The target is the bifunctional ligase/repressor BirA from Planctomycetia.

Target sequence: MTHYERAIEIQQRLDVVLGLVAAGQLSTPQIADELGVSTATVSRCIEALRKQGHHIKAEKLDGQWCYRLLERMTNRSTKLTKAGKP

Starting binder sequence: SRAELIRRLERFLRELDRRLARAEREAKGGPELEESTDLIILDVLGKMSRPMAREFTAYMERHLLQ

A model of the two together, with the target as the first chain:
């Protein structure tokens, strides 16, 4: 497998992890179980997604840790400092 | 623009190539190399913007996997 084929697989994994986080109510072990990877791999994926600008919060709900995807960064931009000062 | 996004993506891919080539020289093909390449790939991917990450898969499929 070429390094580029591996990079595509890893980006696809990031996209799947993002979707699971966006659905909410899943912990690191649950995401790892869903994907068939280690919890360490999931944690690395979460960190990469945060670096890409996704706001991912870990919350404790009913005594269980889970992830939640917060408002996208684009909404922050639209408060629009540039707003319109002509 | 999409063209500017593609140019930035190409720059990221060249950075990826440089880091992977360096890792291969230093590891001399040992089993550590596979884990190191995954970590390098994750680091480069984590530096991409959201739109660039979307274009990455499409670009690679068009240009490198045919």

The structures and the effect of every mutation are computational predictions, not measurements.

## Round 1: Gly46Tyr

Gly46, in binder helix 2, forms a backbone-to-backbone hydrogen bond with target Gln52. Mutating it to tyrosine is expected to reduce affinity greatly, and the starting design remains the incumbent. The variant cannot be placed reliably on the target, so its contacts are unknown. A bulky ring probably does not fit where the two backbones meet.

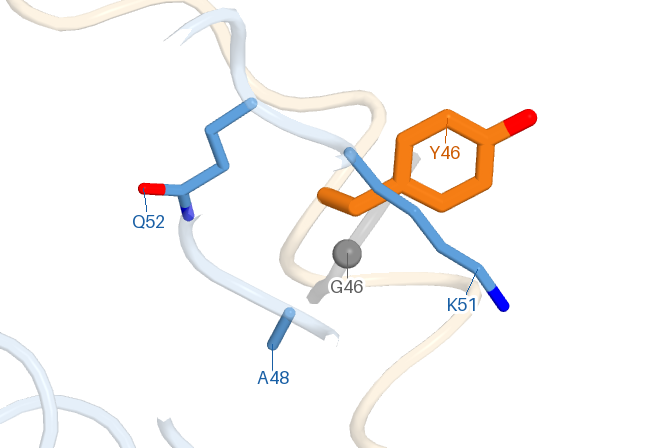
Gly46Tyr near target Ala48, Lys51 and Gln52, with the old residue in gray, the new one in orange and target residues in blue. Dashes in these pictures mark polar contacts in a single prediction; the text counts only contacts that most of the models share.

## Round 2: Asp38Asn

Asp38 in binder helix 2 makes a salt bridge with target Arg6 and rests against Ile10. With asparagine here, the design is predicted to bind worse and is set aside. Asn38 still touches Ile10 and hydrogen-bonds to Arg6. Since the two side chains are similar in shape, the lost negative charge is the likely cost.

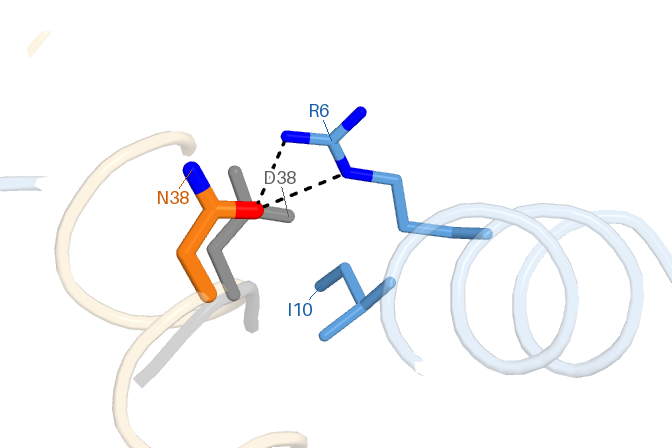
Asp38Asn beside target Arg6 and Ile10.

## Round 3: Leu20Val

This mutation shortens a side chain in binder helix 1 that lies against target His3. Predicted affinity is higher, and the variant becomes the incumbent. Val20 keeps the contact, while His3 gains packing from binder Leu16 and a hydrogen bond from Asp17, losing one from Glu24. Binder Arg50 also reaches target Gln52. The smaller residue may let His3 settle more closely against helix 1.

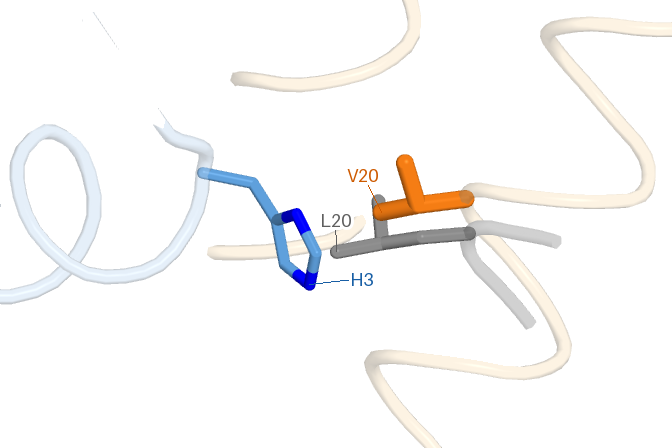
Leu20Val beside target His3.

## Round 4: Gly46Asn/Phe56Glu

In the incumbent, Gly46 only grazes target Ala48, Lys51 and Gln52, while Phe56 in helix 3 covers target Ala7, Ile8 and Gln11. The double mutation is strongly disfavored by the calculation and is dropped. The binder shifts, with Asn46 meeting target Glu47, Ala48 and Lys51, Glu56 making no lasting contact, and binder Asp17 losing target Tyr4. Crowding at position 46 or lost hydrophobic cover at 56 could each be responsible.

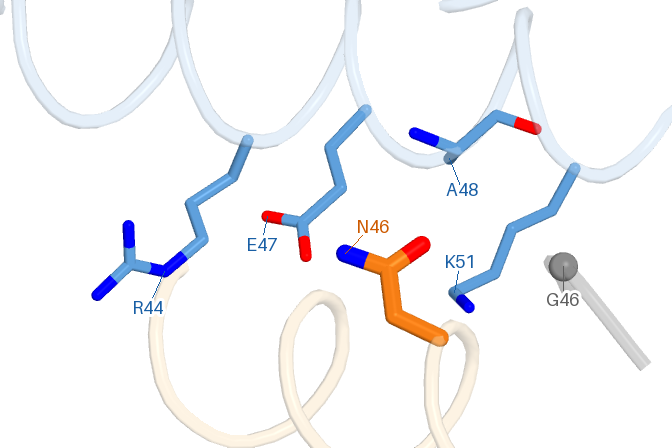
Gly46Asn near target Arg44, Glu47, Ala48 and Lys51, with the old binder superposed on the new pose.

## Round 5: Glu35Arg/Leu64His

Glu35 in binder helix 2 has no persistent target contact, and Leu64 in helix 3 touches target Tyr4. Together the mutations are expected to enhance affinity, and both are carried forward. His64 stays against Tyr4, Arg35 finds no stable partner, and binder Arg50 is no longer near the like-charged target Arg72. Ring packing or relief of repulsion may help, but neither mutation can be credited alone.

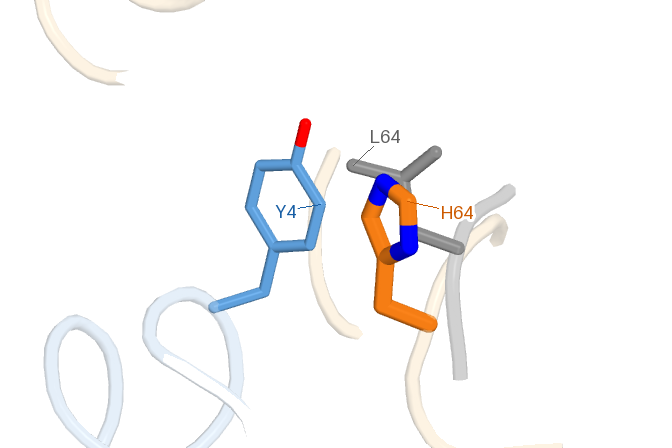
Leu64His beside target Tyr4.

## Round 6: Met60Ile

Met60 in binder helix 3 sits against target Tyr4 and Ile8. The isoleucine variant is expected to be a stronger binder and replaces the incumbent. Ile60 keeps both partners, and binder Thr57 and Glu61 now reach Ile8, although some contacts lapse, including binder Leu45 with target Ile10 and binder Phe56 with target Ala7. A shorter, less flexible hydrophobic residue plausibly seats the helix better over Ile8.

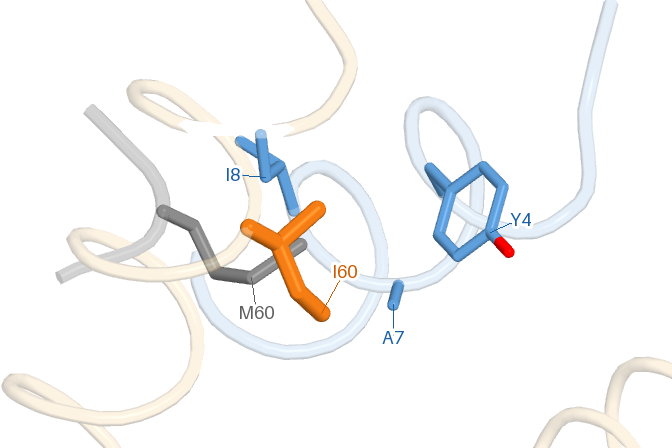
Met60Ile with target Tyr4, Ala7 and Ile8.

## Round 7: Leu65Asp

Leu65, in the binder's C-terminal loop, leans on target Glu5. Predicted affinity is much lower with aspartate, so leucine stays. Asp65 holds no steady contact, and binder Glu61 loses target Ile8. The mutation removes nonpolar surface and brings a negative charge near Glu5, which probably repels it.

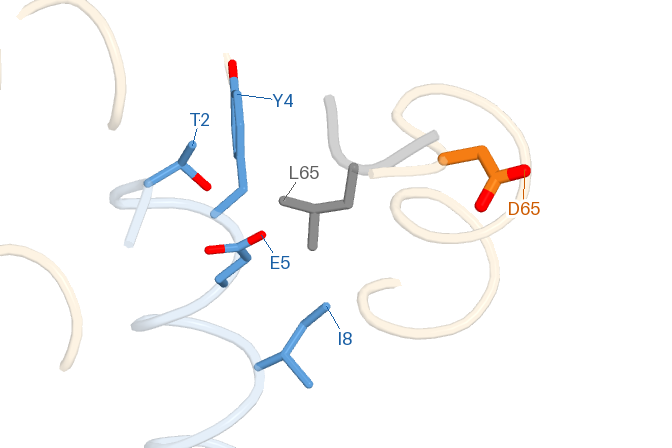
Leu65Asp with target Thr2, Tyr4, Glu5 and Ile8.

## Round 8: Leu16Pro/Arg50Lys

Leu16 in binder helix 1 contacts target His3. Arg50 in helix 3 forms a salt bridge with target Asp15 and lies along target Leu18 and His54. The double mutant is predicted to bind far worse and is not kept. In a shifted pose, Pro16 leaves His3, Lys50 retains only target His54, and binder Asp17 loses its hydrogen bonds to His3 and Tyr4. Proline likely distorts helix 1, though the missing salt bridge may also matter.

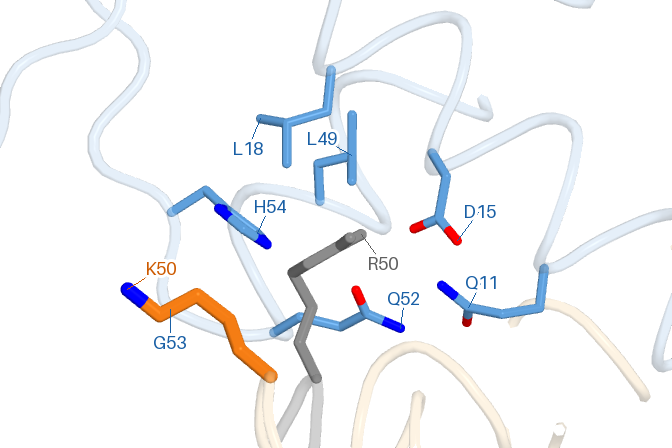
Arg50Lys among target residues including Asp15, Leu18, Gln52 and His54.

## Round 9: Ala53Tyr

Ala53 in binder helix 3 makes only glancing contact with target Gln11 and Gln52. The calculation strongly disfavors tyrosine here, and the incumbent stands. Tyr53 packs against Gln11, but binder Thr57 loses target Ile8, and binder Arg50 leaves target His54 and approaches the positively charged Arg72. The ring appears to gain its contact by displacing its neighbors.

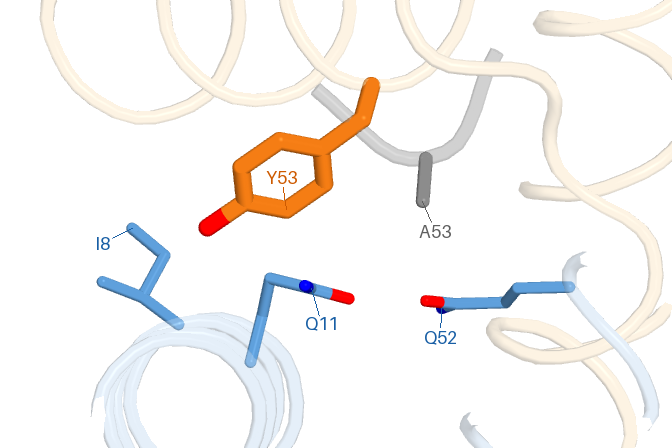
Ala53Tyr with target Ile8, Gln11 and Gln52.

## Round 10: His64Tyr

Binder His64, introduced in round 5, rests on target Tyr4. Replacing it with tyrosine leaves predicted affinity essentially unchanged, and histidine is retained. Tyr64 touches the same residue, suggesting that either ring supplies the packing available here.

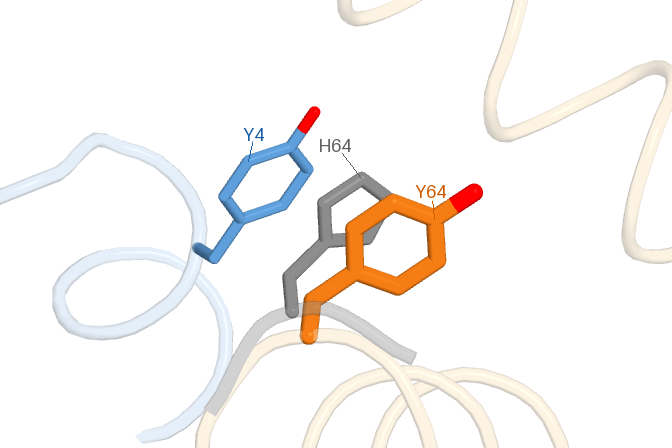
His64Tyr beside target Tyr4.

## Round 11: Met48Gln/Ser49Gln

Met48 and Ser49, in the loop between binder helices 2 and 3, both brush target Gln52. Changing both to glutamine is expected to reduce affinity, and the pair is discarded. The glutamines stay just as peripheral, and binder Leu45 regains target Ile10, so the contacts do not explain the decline.

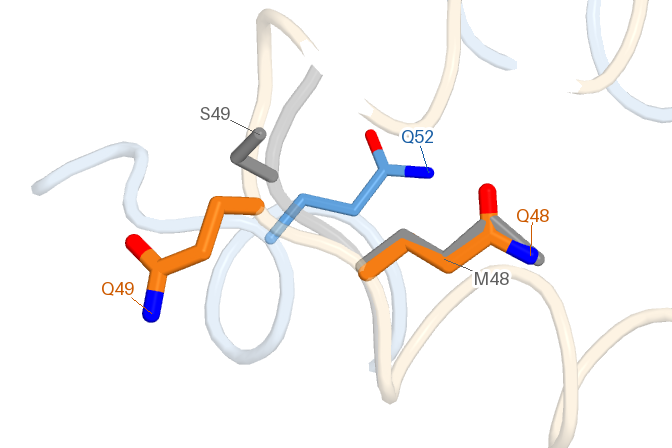
Met48Gln/Ser49Gln near target Gln52.

## Round 12: Leu39Ile

Leu39 in binder helix 2 lies against target Arg44. The isoleucine variant is predicted to bind about as well as the incumbent, which is kept. Ile39 preserves the contact, probably because the flexible arginine side chain accommodates either branching pattern.

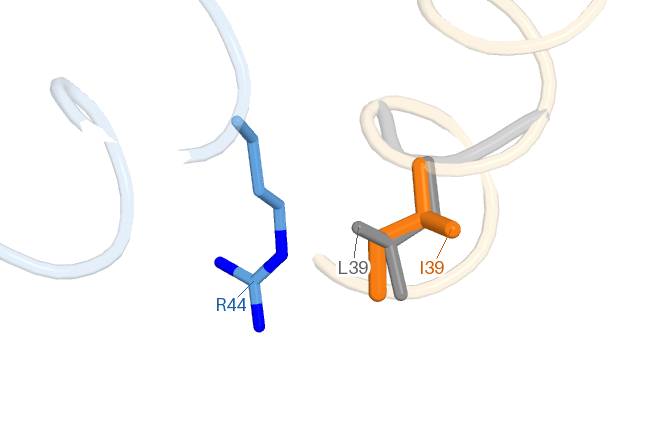
Leu39Ile beside target Arg44.

## Round 13: Arg54His

Arg54 in binder helix 3 has no consistent partner on the target. Histidine at this position is favored by the calculation and enters the incumbent. The binder's new His54 packs against target Gln11 and Asp15 and hydrogen-bonds to Asp15. Binder Ala53 and Leu45 gain contact with target Gln11 and Ile10, respectively, while binder Glu61 loses target Ile8. The compact ring seems to hold a polar group where the long arginine does not settle.

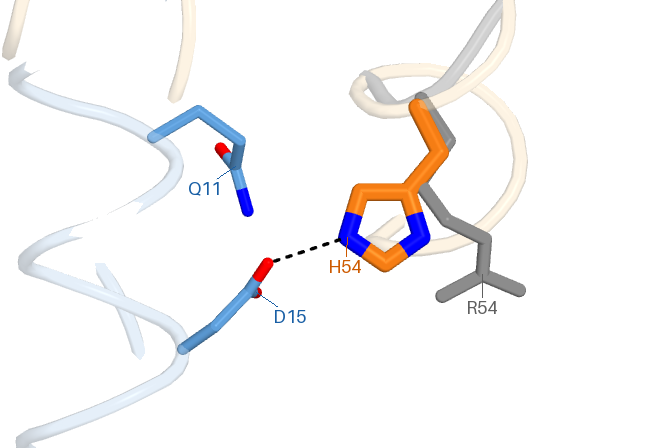
Arg54His with target Gln11 and Asp15.

## Round 14: Ile41Leu/Leu45Gln

In binder helix 2, Ile41 contacts target Arg6, Ala7 and Ile10, and Leu45 contacts target Ile10 and Gln11. The double mutant is expected to be a weaker binder and is not adopted. Leu41 keeps the same partners. Gln45 retains a backbone hydrogen bond to target Gln52 but trades Ile10 and Gln11 for Ala7, bonding to its backbone. A polar amide in this hydrophobic patch is a plausible cause, although the two mutations are not tested separately.

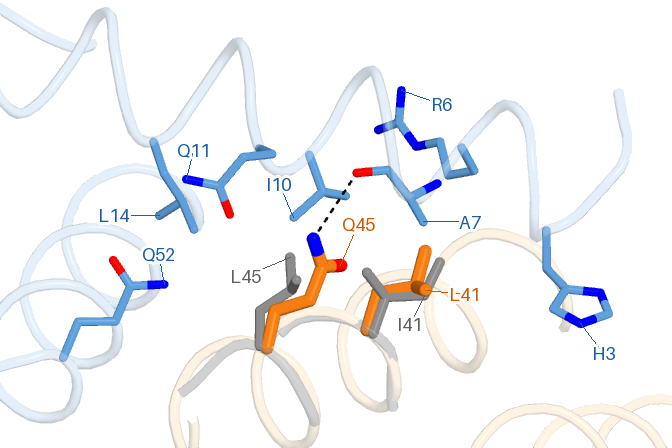
Ile41Leu/Leu45Gln among target residues including Arg6, Ala7, Ile10, Gln11 and Gln52.

## Round 15: Leu16Asn

Binder Leu16, which touches target His3 from helix 1, is now mutated on its own. Predicted affinity is far lower with asparagine, and the incumbent is unchanged. Asn16 has no stable target contact and binder Asp17 loses target Tyr4, while the backbone of binder residues 30 to 32 picks up hydrogen bonds to target Arg6 and Arg13. The resemblance to round 8 suggests that leucine helps anchor helix 1 against His3 and Tyr4.

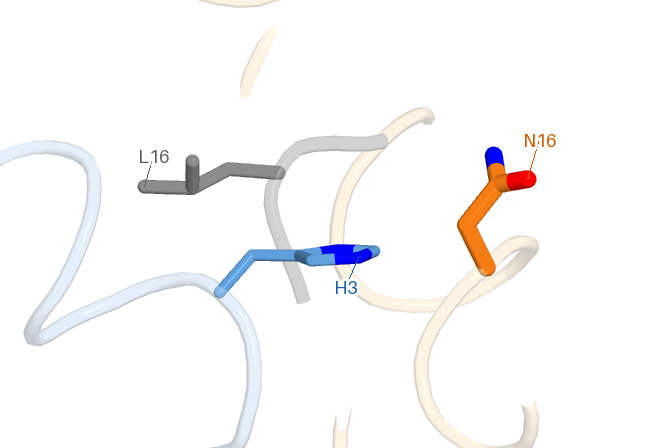
Leu16Asn near target His3, with the old binder superposed on the new pose.

## Round 16: Leu42Lys

Leu42 in binder helix 2 nestles among target Ile10, Leu14 and Arg44. Lysine is expected to reduce affinity sharply and is rejected. Lys42 still reaches Ile10 and Arg44 but loses Leu14. The likely penalty is a positive charge placed in a largely nonpolar site next to an arginine.

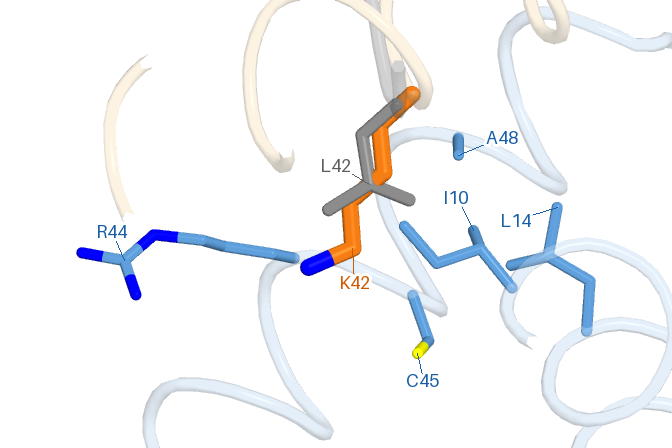
Leu42Lys with target Ile10, Leu14, Arg44, Cys45 and Ala48.

## Final design and target preferences

The best design is the incumbent from round 13, which carries Leu20Val/Glu35Arg/Arg54His/Met60Ile/Leu64His and is predicted to bind far better than the starting sequence. Its interface is modelled with confidence.

Final binder sequence: SRAELIRRLERFLRELDRRVARAEREAKGGPELERSTDLIILDVLGKMSRPMAHEFTAYIERHHLQ

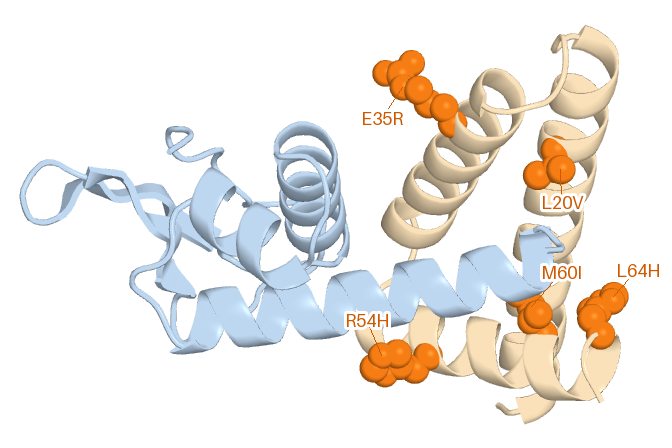
The final complex, with the target in pale blue, the binder in pale orange and side chains that differ from the start as orange spheres.

The predictions favor a binder that lays compact hydrophobic side chains along the target's first helix. Target His3 and Tyr4 are met by binder Leu13, Leu16 and Val20, with hydrogen bonds from Asp17. Binder Ile60, His64 and Leu65 also gather around Tyr4. Valine is preferred to leucine at position 20 and isoleucine to methionine at 60, while histidine and tyrosine serve about equally at 64. On helix 2, nonpolar residues at 41, 42 and 45 cover the surface around target Ile10, and position 39 accepts leucine or isoleucine against target Arg44.

Around this core, the calculation favors a negative charge at binder position 38 facing target Arg6, and histidine at 54 facing target Gln11 and Asp15. Binder Arg50 also pairs with Asp15, though its contribution is not isolated. Neither is that of Arg35, which ends up near the like-charged target Arg44.

The predictions argue against bulky rings at binder positions 46 and 53, where glycine and alanine fit, and against polar or charged replacements for the leucines at 16, 42 and 65. Proline at 16, asparagine at 46, glutamate at 56 and glutamine at 45, 48 or 49 also warrant caution, although each appears only in a disfavored double mutant.